# Substitutions in a minibinder for a Lutibacter TonB-dependent receptor

Our target is a TonB-dependent receptor from Lutibacter, possibly just one domain of it.

Target sequence: MKLKLLFFLTIITLSANSQNFKVGSFFTETIKNGIVQGIVLDGELEKTPLVFAKITVKELAKSINTNTEGAYKLKLKPGTYTLLFDFIGYDTKKVVNVVVKNNTKTNLNQTLKASTINGNFSITSLN

Starting minibinder: SYDDFSIETLVKKLKEKVEEAEKNGKYDNEVMREINKALIKIVRKYKKSKDKDKDKELVIDLLKEIKRKMPDAPEEFLEFIELLIEFLQ

This is the structural model for those sequences.
Amino acid sequence: MKLKLLFFLTIITLSANSQNFKVGSFFTETIKNGIVQGIVLDGELEKTPLVFAKITVKELAKSINTNTEGAYKLKLKPGTYTLLFDFIGYDTKKVVNVVVKNNTKTNLNQTLKASTINGNFSITSLN
Amino acid sequence: SYDDFSIETLVKKLKEKVEEAEKNGKYDNEVMREINKALIKIVRKYKKSKDKDKDKELVIDLLKEIKRKMPDAPEEFLEFIELLIEFLQ
């Protein structure tokens, strides 16, 4: 009786694993990417979309650019990320603790502010 | 200041700004930002253009002139110029 019960439980386990291959999300969660998406805007009065602004995923050393509507879309494995938003002449926007969960969408719009610091230029050299 | 101008007028004005930057031999963030904002407005007008073939030629010519006259511009700016050329082609 006990040996037959143990053998029966072993068979059920193997069958469940086979069914999990077909219906994997029912017994074991299937890991899927999450999506982080949004629009990058100019912080000036017009709120113009920033074309080809750069978004860097710091942990992956991976970058993408916004499109001509200022839109971006990142597909990321579940985890916590730091996003850097860059456009030439604007301050970098660092967004920490971006949590991506399995099979979720996160909308993350950013507005970049014009840089007030001219790091590589001397203002006194203007004539 | 760029909202009401044609693509041809914007291209002309931007060539003048690029020429001024070349003469000064220096690129501050304000100049780079104004050039980028003008280029974004040109792209927006190009997308609505009634004569895309003509306007594409004007904009690509401008972009190539920017690369030629500003070879020491920040890498991020030159990458932006390349992305614009790729978009238009």

Every structure and outcome here is computed, so the verdicts reflect predicted interfaces rather than measured affinities.

## Trial 1: F87N

With F87N, the binder likely ranks far below the running best, our starting design. In binder helix 4, the phenylalanine lies against target F52 and T68, while asparagine reaches only F52. A small polar amide is probably a poor stand-in for that broad ring.

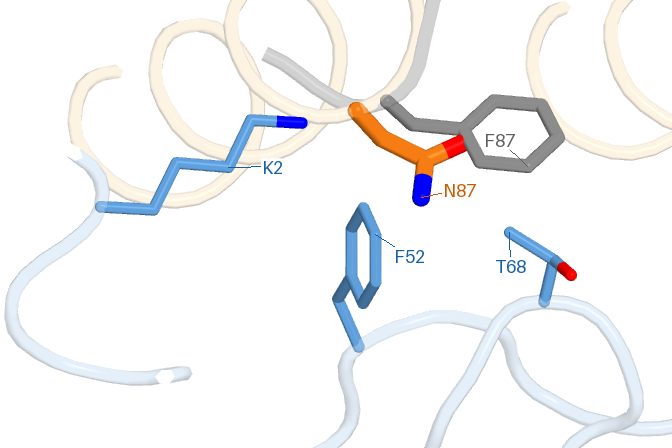
Binder F87N near target F52 and T68, with the old side chain gray, the new one orange and target residues blue. These views use one predicted model apiece and draw its polar contacts as dashes; the text counts only contacts that most of the models share.

## Trial 2: E79Y

If we engineer in E79Y, the target is expected to find the binder an essentially unchanged partner. This helix 4 glutamate only grazes target K54, and tyrosine only grazes target N65. Neither seems to contribute much, and we keep the starting design.

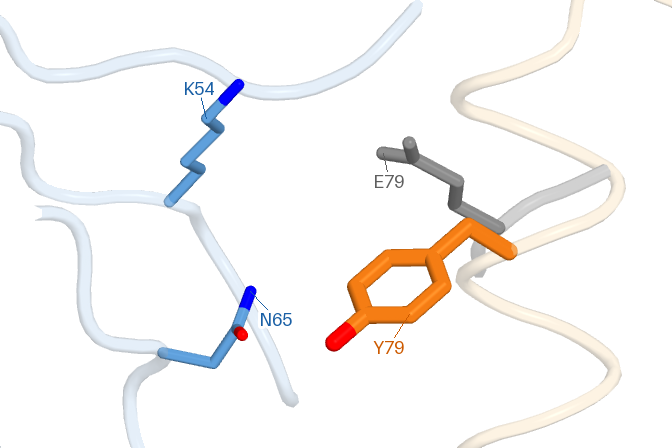
Binder E79Y with target K54 and N65.

## Trial 3: I40F

The I40F variant is predicted to bind much more weakly than the running best. In helix 2, isoleucine nestles against target L50, V51 and F87. Phenylalanine keeps V51 but trades the others for target T48 and P49. The binder moves, and its R33 loses a hydrogen bond to the target's G89 backbone. The ring appears too bulky here.

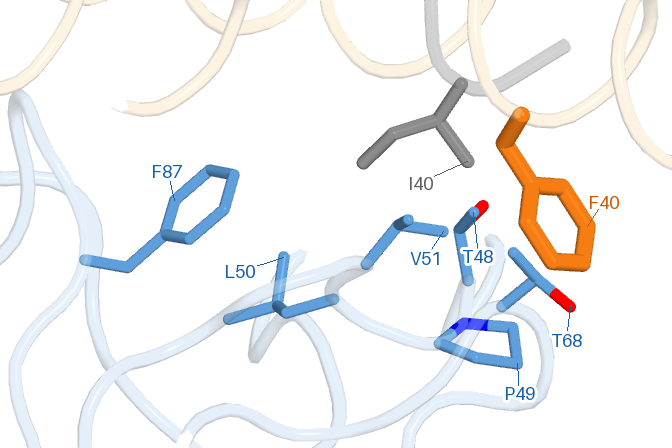
Binder I40F among target T48, P49, L50, V51 and F87.

## Trial 4: K47Y

With K47Y, we expect the binder to rank far below the running best. This helix 2 lysine hydrogen-bonds to target T68 and forms a salt bridge with target E69. Tyrosine still leans on T68 but makes neither bond. A new salt bridge elsewhere, from binder K37 to target E44, apparently cannot compensate.

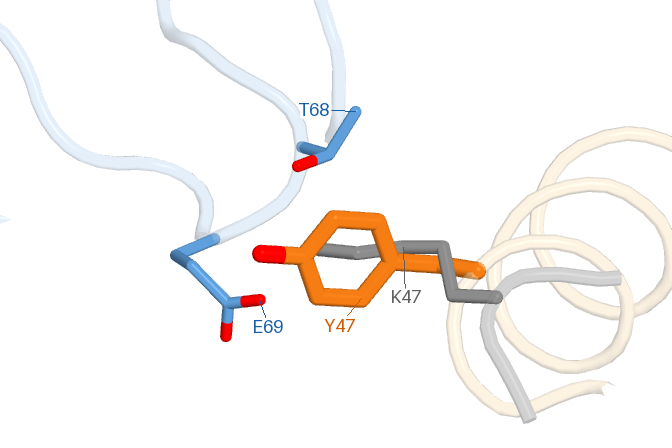
Binder K47Y beside target T68 and E69.

## Trial 5: Y27F and F80R

Put in Y27F and F80R, and the target is predicted to find a looser partner. Either ring at binder loop position 27 just brushes target F121. In helix 4, arginine retains the phenylalanine's contacts with target F52 and F87 and adds a hydrogen bond to the F52 backbone. Placing a charge among those rings may be costly, but we cannot separate the two substitutions.

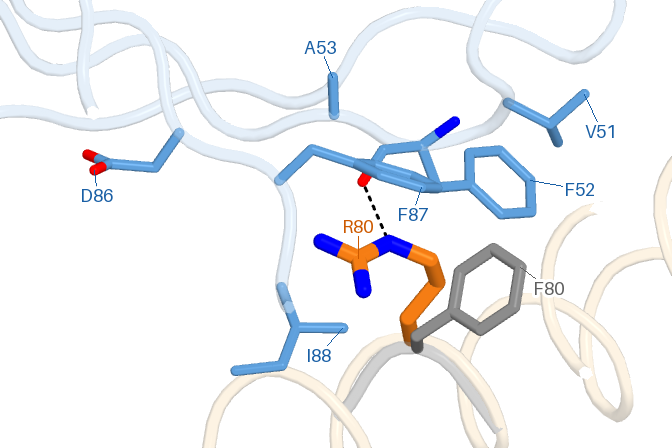
Binder F80R with target F52 and F87.

## Trial 6: L84E

The L84E variant is expected to show far weaker binding than the running best. The helix 4 leucine rests on target F52; with glutamate, the complex cannot be modelled reliably. We have no new contacts to read, though a carboxylate plausibly suits that nonpolar surface badly.

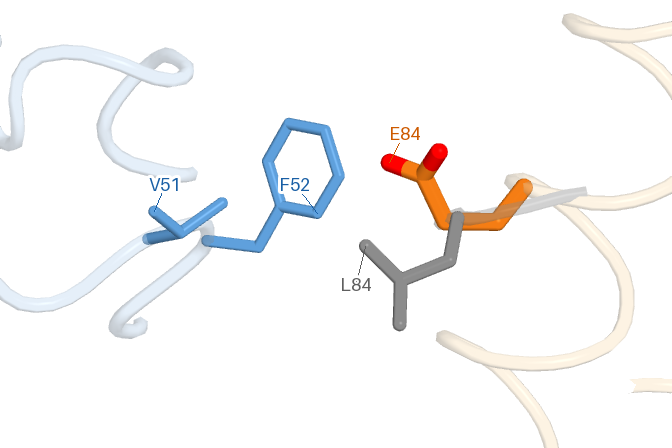
Binder L84E, laid onto the earlier design's pose, near target V51 and F52.

## Trial 7: R44H and F80M

With R44H and F80M, the binder likely ranks below the running best. In helix 2, arginine skims target T48, whereas histidine hydrogen-bonds to the target's T68 backbone. Methionine at 80 still meets target F52 and F87, but the binder's own F87 loses touch with target F52. Perhaps this cluster prefers a ring at 80, although either substitution could be responsible.

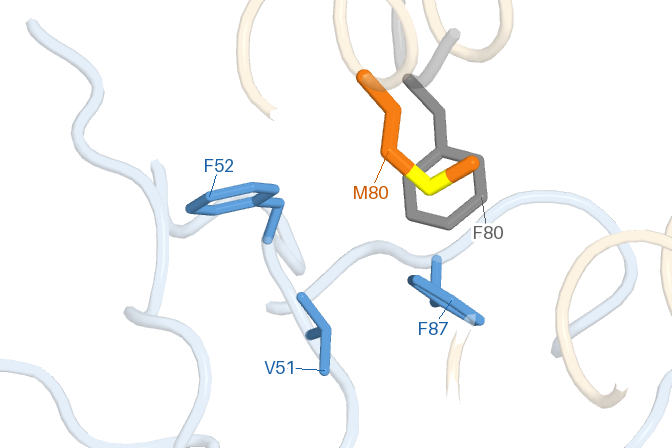
Binder F80M with target V51, F52 and F87.

## Trial 8: L83Q

If L83Q goes in, the target is expected to find the binder a looser partner. The helix 4 leucine sits against target F52 and N65. Glutamine stays on F52 and hydrogen-bonds to N65, while binder R33 loses its bond to target G89. Notice that a new hydrogen bond need not repay the loss of a nonpolar side chain.

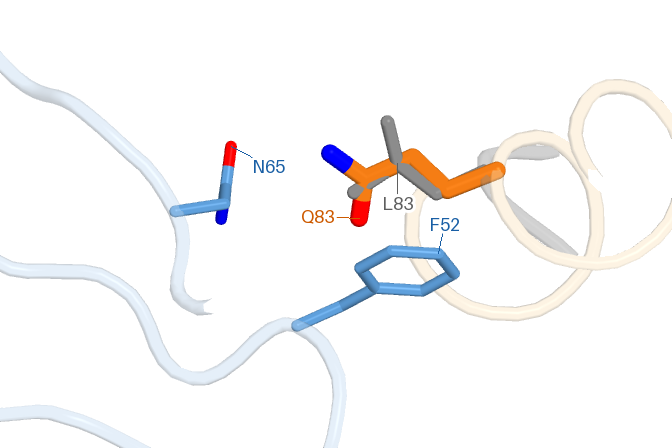
Binder L83Q beside target F52 and N65.

## Trial 9: N29R and M32L

The variant with N29R and M32L is predicted to bind more strongly than the running best. Both sit in helix 2. Asparagine contacts target G89 and hydrogen-bonds to target S115 and the I117 backbone; arginine merely brushes target I88 and G89. Leucine, however, settles against I88, which methionine hardly reaches.

The binder also repositions, bringing its E30 against target I117. Better nonpolar packing may explain the gain, but the credit belongs to the pair. We carry both forward.

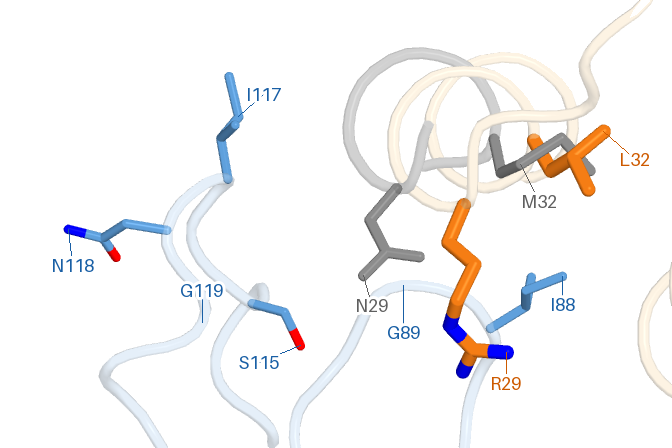
Binder N29R and M32L with target I88, G89, S115 and I117.

## Trial 10: I40W

With I40W, the binder is expected to fall far below the new running best. Isoleucine here contacts target V51 and F87, and tryptophan yields no trustworthy placement of the binder. Together with I40F, this suggests too little room for an aromatic ring.

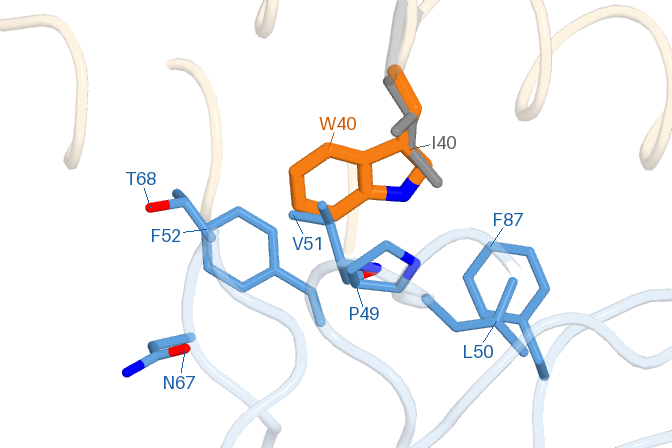
Binder I40W, laid onto the earlier design's pose, near target L50, V51 and F87.

## Trial 11: K37R

Engineer in K37R, and the target is predicted to find a tighter partner. The helix 2 lysine forms a salt bridge with target D42. Arginine keeps it, adds one to target E44, lies along target L45 and hydrogen-bonds to target Y90. Binder I40 also regains its earlier contact with target L50. The broad guanidinium group seems well matched to this acidic patch, and K37R joins the running best.

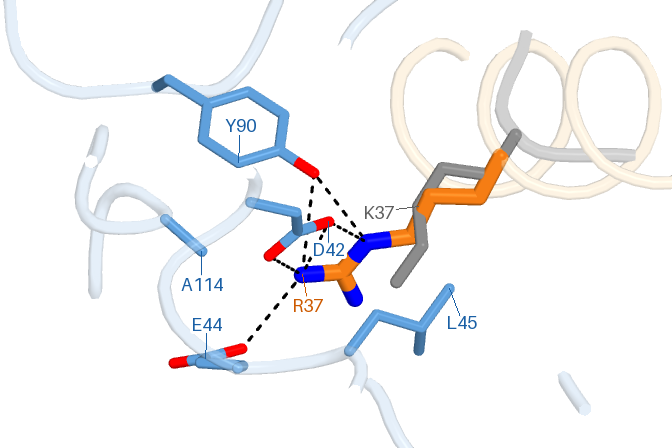
Binder R37, from K37R, with target D42, E44, L45 and Y90.

## Trial 12: E76N

The E76N variant is expected to bind more weakly than the running best. Both side chains lie against target I88 from helix 4, and the variant even gains contacts elsewhere, including a salt bridge from binder E79 to target K54. The contacts don't explain this loss.

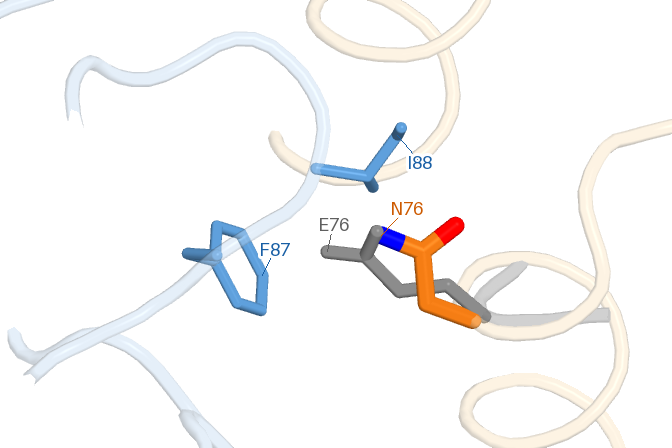
Binder E76N near target F87 and I88.

## Trial 13: R33Y and E34R

With R33Y and E34R, the binder likely ranks far below the running best. In helix 2, R33 hydrogen-bonds to the backbone at target G89 and S115 while lying against Y90 and A114. Tyrosine keeps the latter contacts and reaches target F121, but loses the hydrogen bonds. Arginine at 34 meets target I123 more fully than glutamate does, and binder R37 loses its bridge to target E44. I suspect the missing bonds, though neither substitution is tested alone.

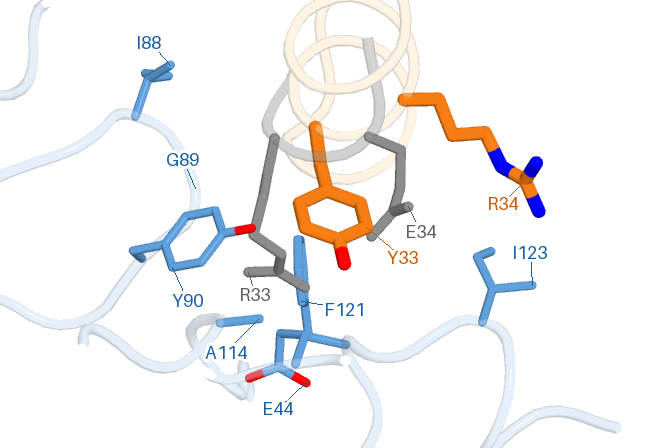
Binder R33Y and E34R with target G89, Y90, A114, F121 and I123.

## Trial 14: F87W

If we introduce F87W, the target is expected to find much the same partner. Tryptophan covers target F52 and T68 just as phenylalanine does. Recalling F87N, we can infer that a large ring matters here and either will serve. We keep phenylalanine.

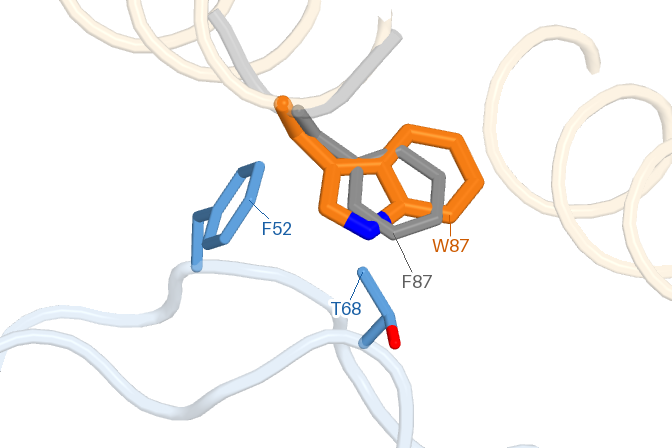
Binder F87W against target F52 and T68.

## Trial 15: D4E and E76N

The variant with D4E and E76N is predicted to show weaker binding than the running best. Binder loop position 4 has no lasting target contact with either acid, and position 76 stays against target I88 as the binder moves. The result matches E76N alone, with no sign of rescue by D4E.

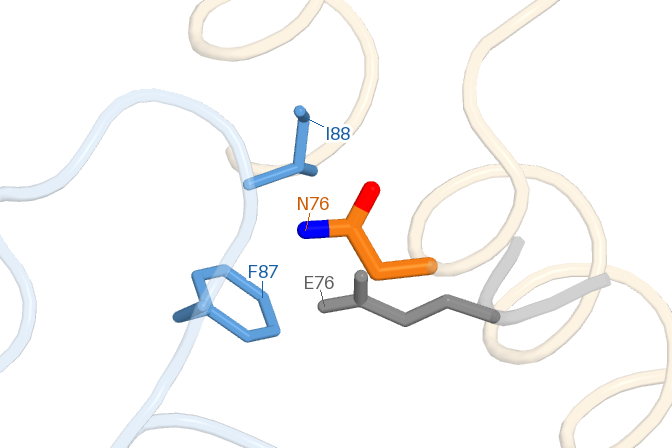
Binder E76N with target F87 and I88.

## Trial 16: R29N and E30A

With R29N and E30A, the binder likely ranks alongside the running best. In an altered pose, the restored asparagine again contacts target G89 and hydrogen-bonds to the I117 backbone. Glutamate at 30 only skims target S115 and I117, and alanine only skims target N118. Arginine at 29 thus looks dispensable, hinting that M32L matters more in trial 9, though E30A clouds the comparison. We adopt neither substitution.

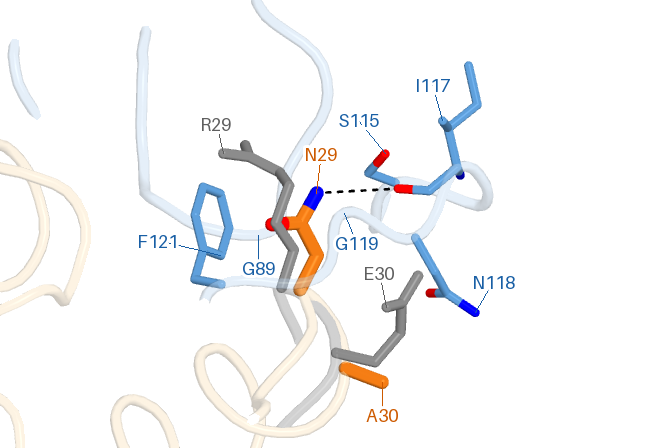
Binder R29N and E30A near target G89, S115, I117 and N118, with the old binder laid onto the new pose.

## Trial 17: E79D

With E79D built in, the target is predicted to find an equivalent partner. Glutamate grazes target N65, and the shorter aspartate makes no consistent contact. As with E79Y, the position appears peripheral, and we leave it alone.

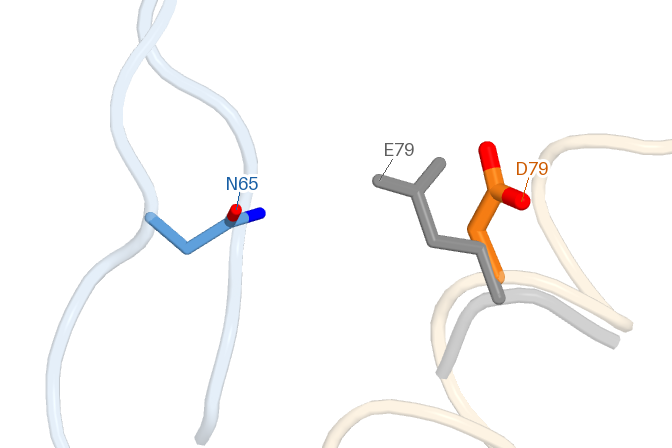
Binder E79D near target N65.

## Trial 18: R44N

The R44N variant is expected to bind on par with the running best. Arginine now rests on target T48; asparagine only brushes target T48 and T68, while binder K47 gains a hydrogen bond to the T68 backbone. These small changes may offset each other, and we retain arginine.

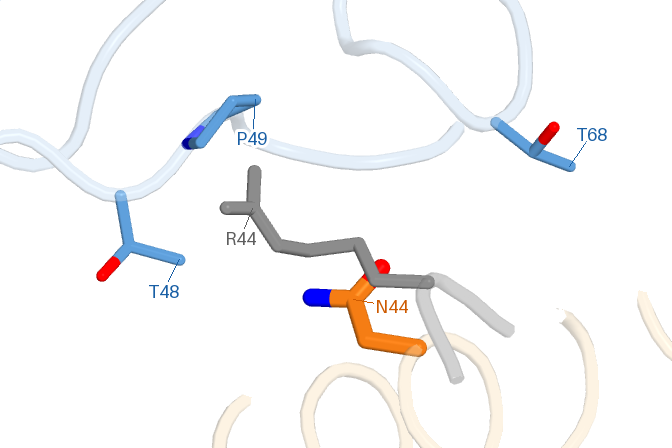
Binder R44N with target T48, P49 and T68.

## What this target wants from a binder

The best design overall comes from trial 11 and carries N29R, M32L and K37R. It is predicted to bind far better than the starting design, with a confidently modelled interface.

Final sequence: SYDDFSIETLVKKLKEKVEEAEKNGKYDREVLREINRALIKIVRKYKKSKDKDKDKELVIDLLKEIKRKMPDAPEEFLEFIELLIEFLQ

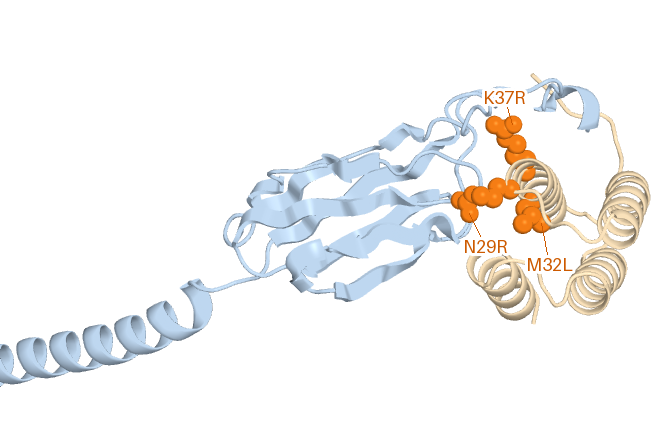
The final complex, with the target pale blue, the binder pale orange and side chains that differ from the start as orange spheres.

On helix 4, the predictions favor nonpolar side chains around target F52: an aromatic ring at binder 87, leucines at 83 and 84, and probably phenylalanine at 80. On helix 2, they favor a compact isoleucine at 40 against target L50, V51 and F87 and, more tentatively, leucine at 32 against target I88.

Around that core, they favor long, positively charged binder residues: R37 for target D42, E44 and Y90, K47 for target T68 and E69, and probably R33 for the target backbone at G89 and S115. Binder 76 does better as glutamate than asparagine, for unclear reasons, while 79 and perhaps 29 and 44 allow some freedom.

The predictions argue against aromatic bulk at binder 40, polar or charged replacements facing target F52, and trading the polar bonds of binder K47, and possibly R33, for a tyrosine ring.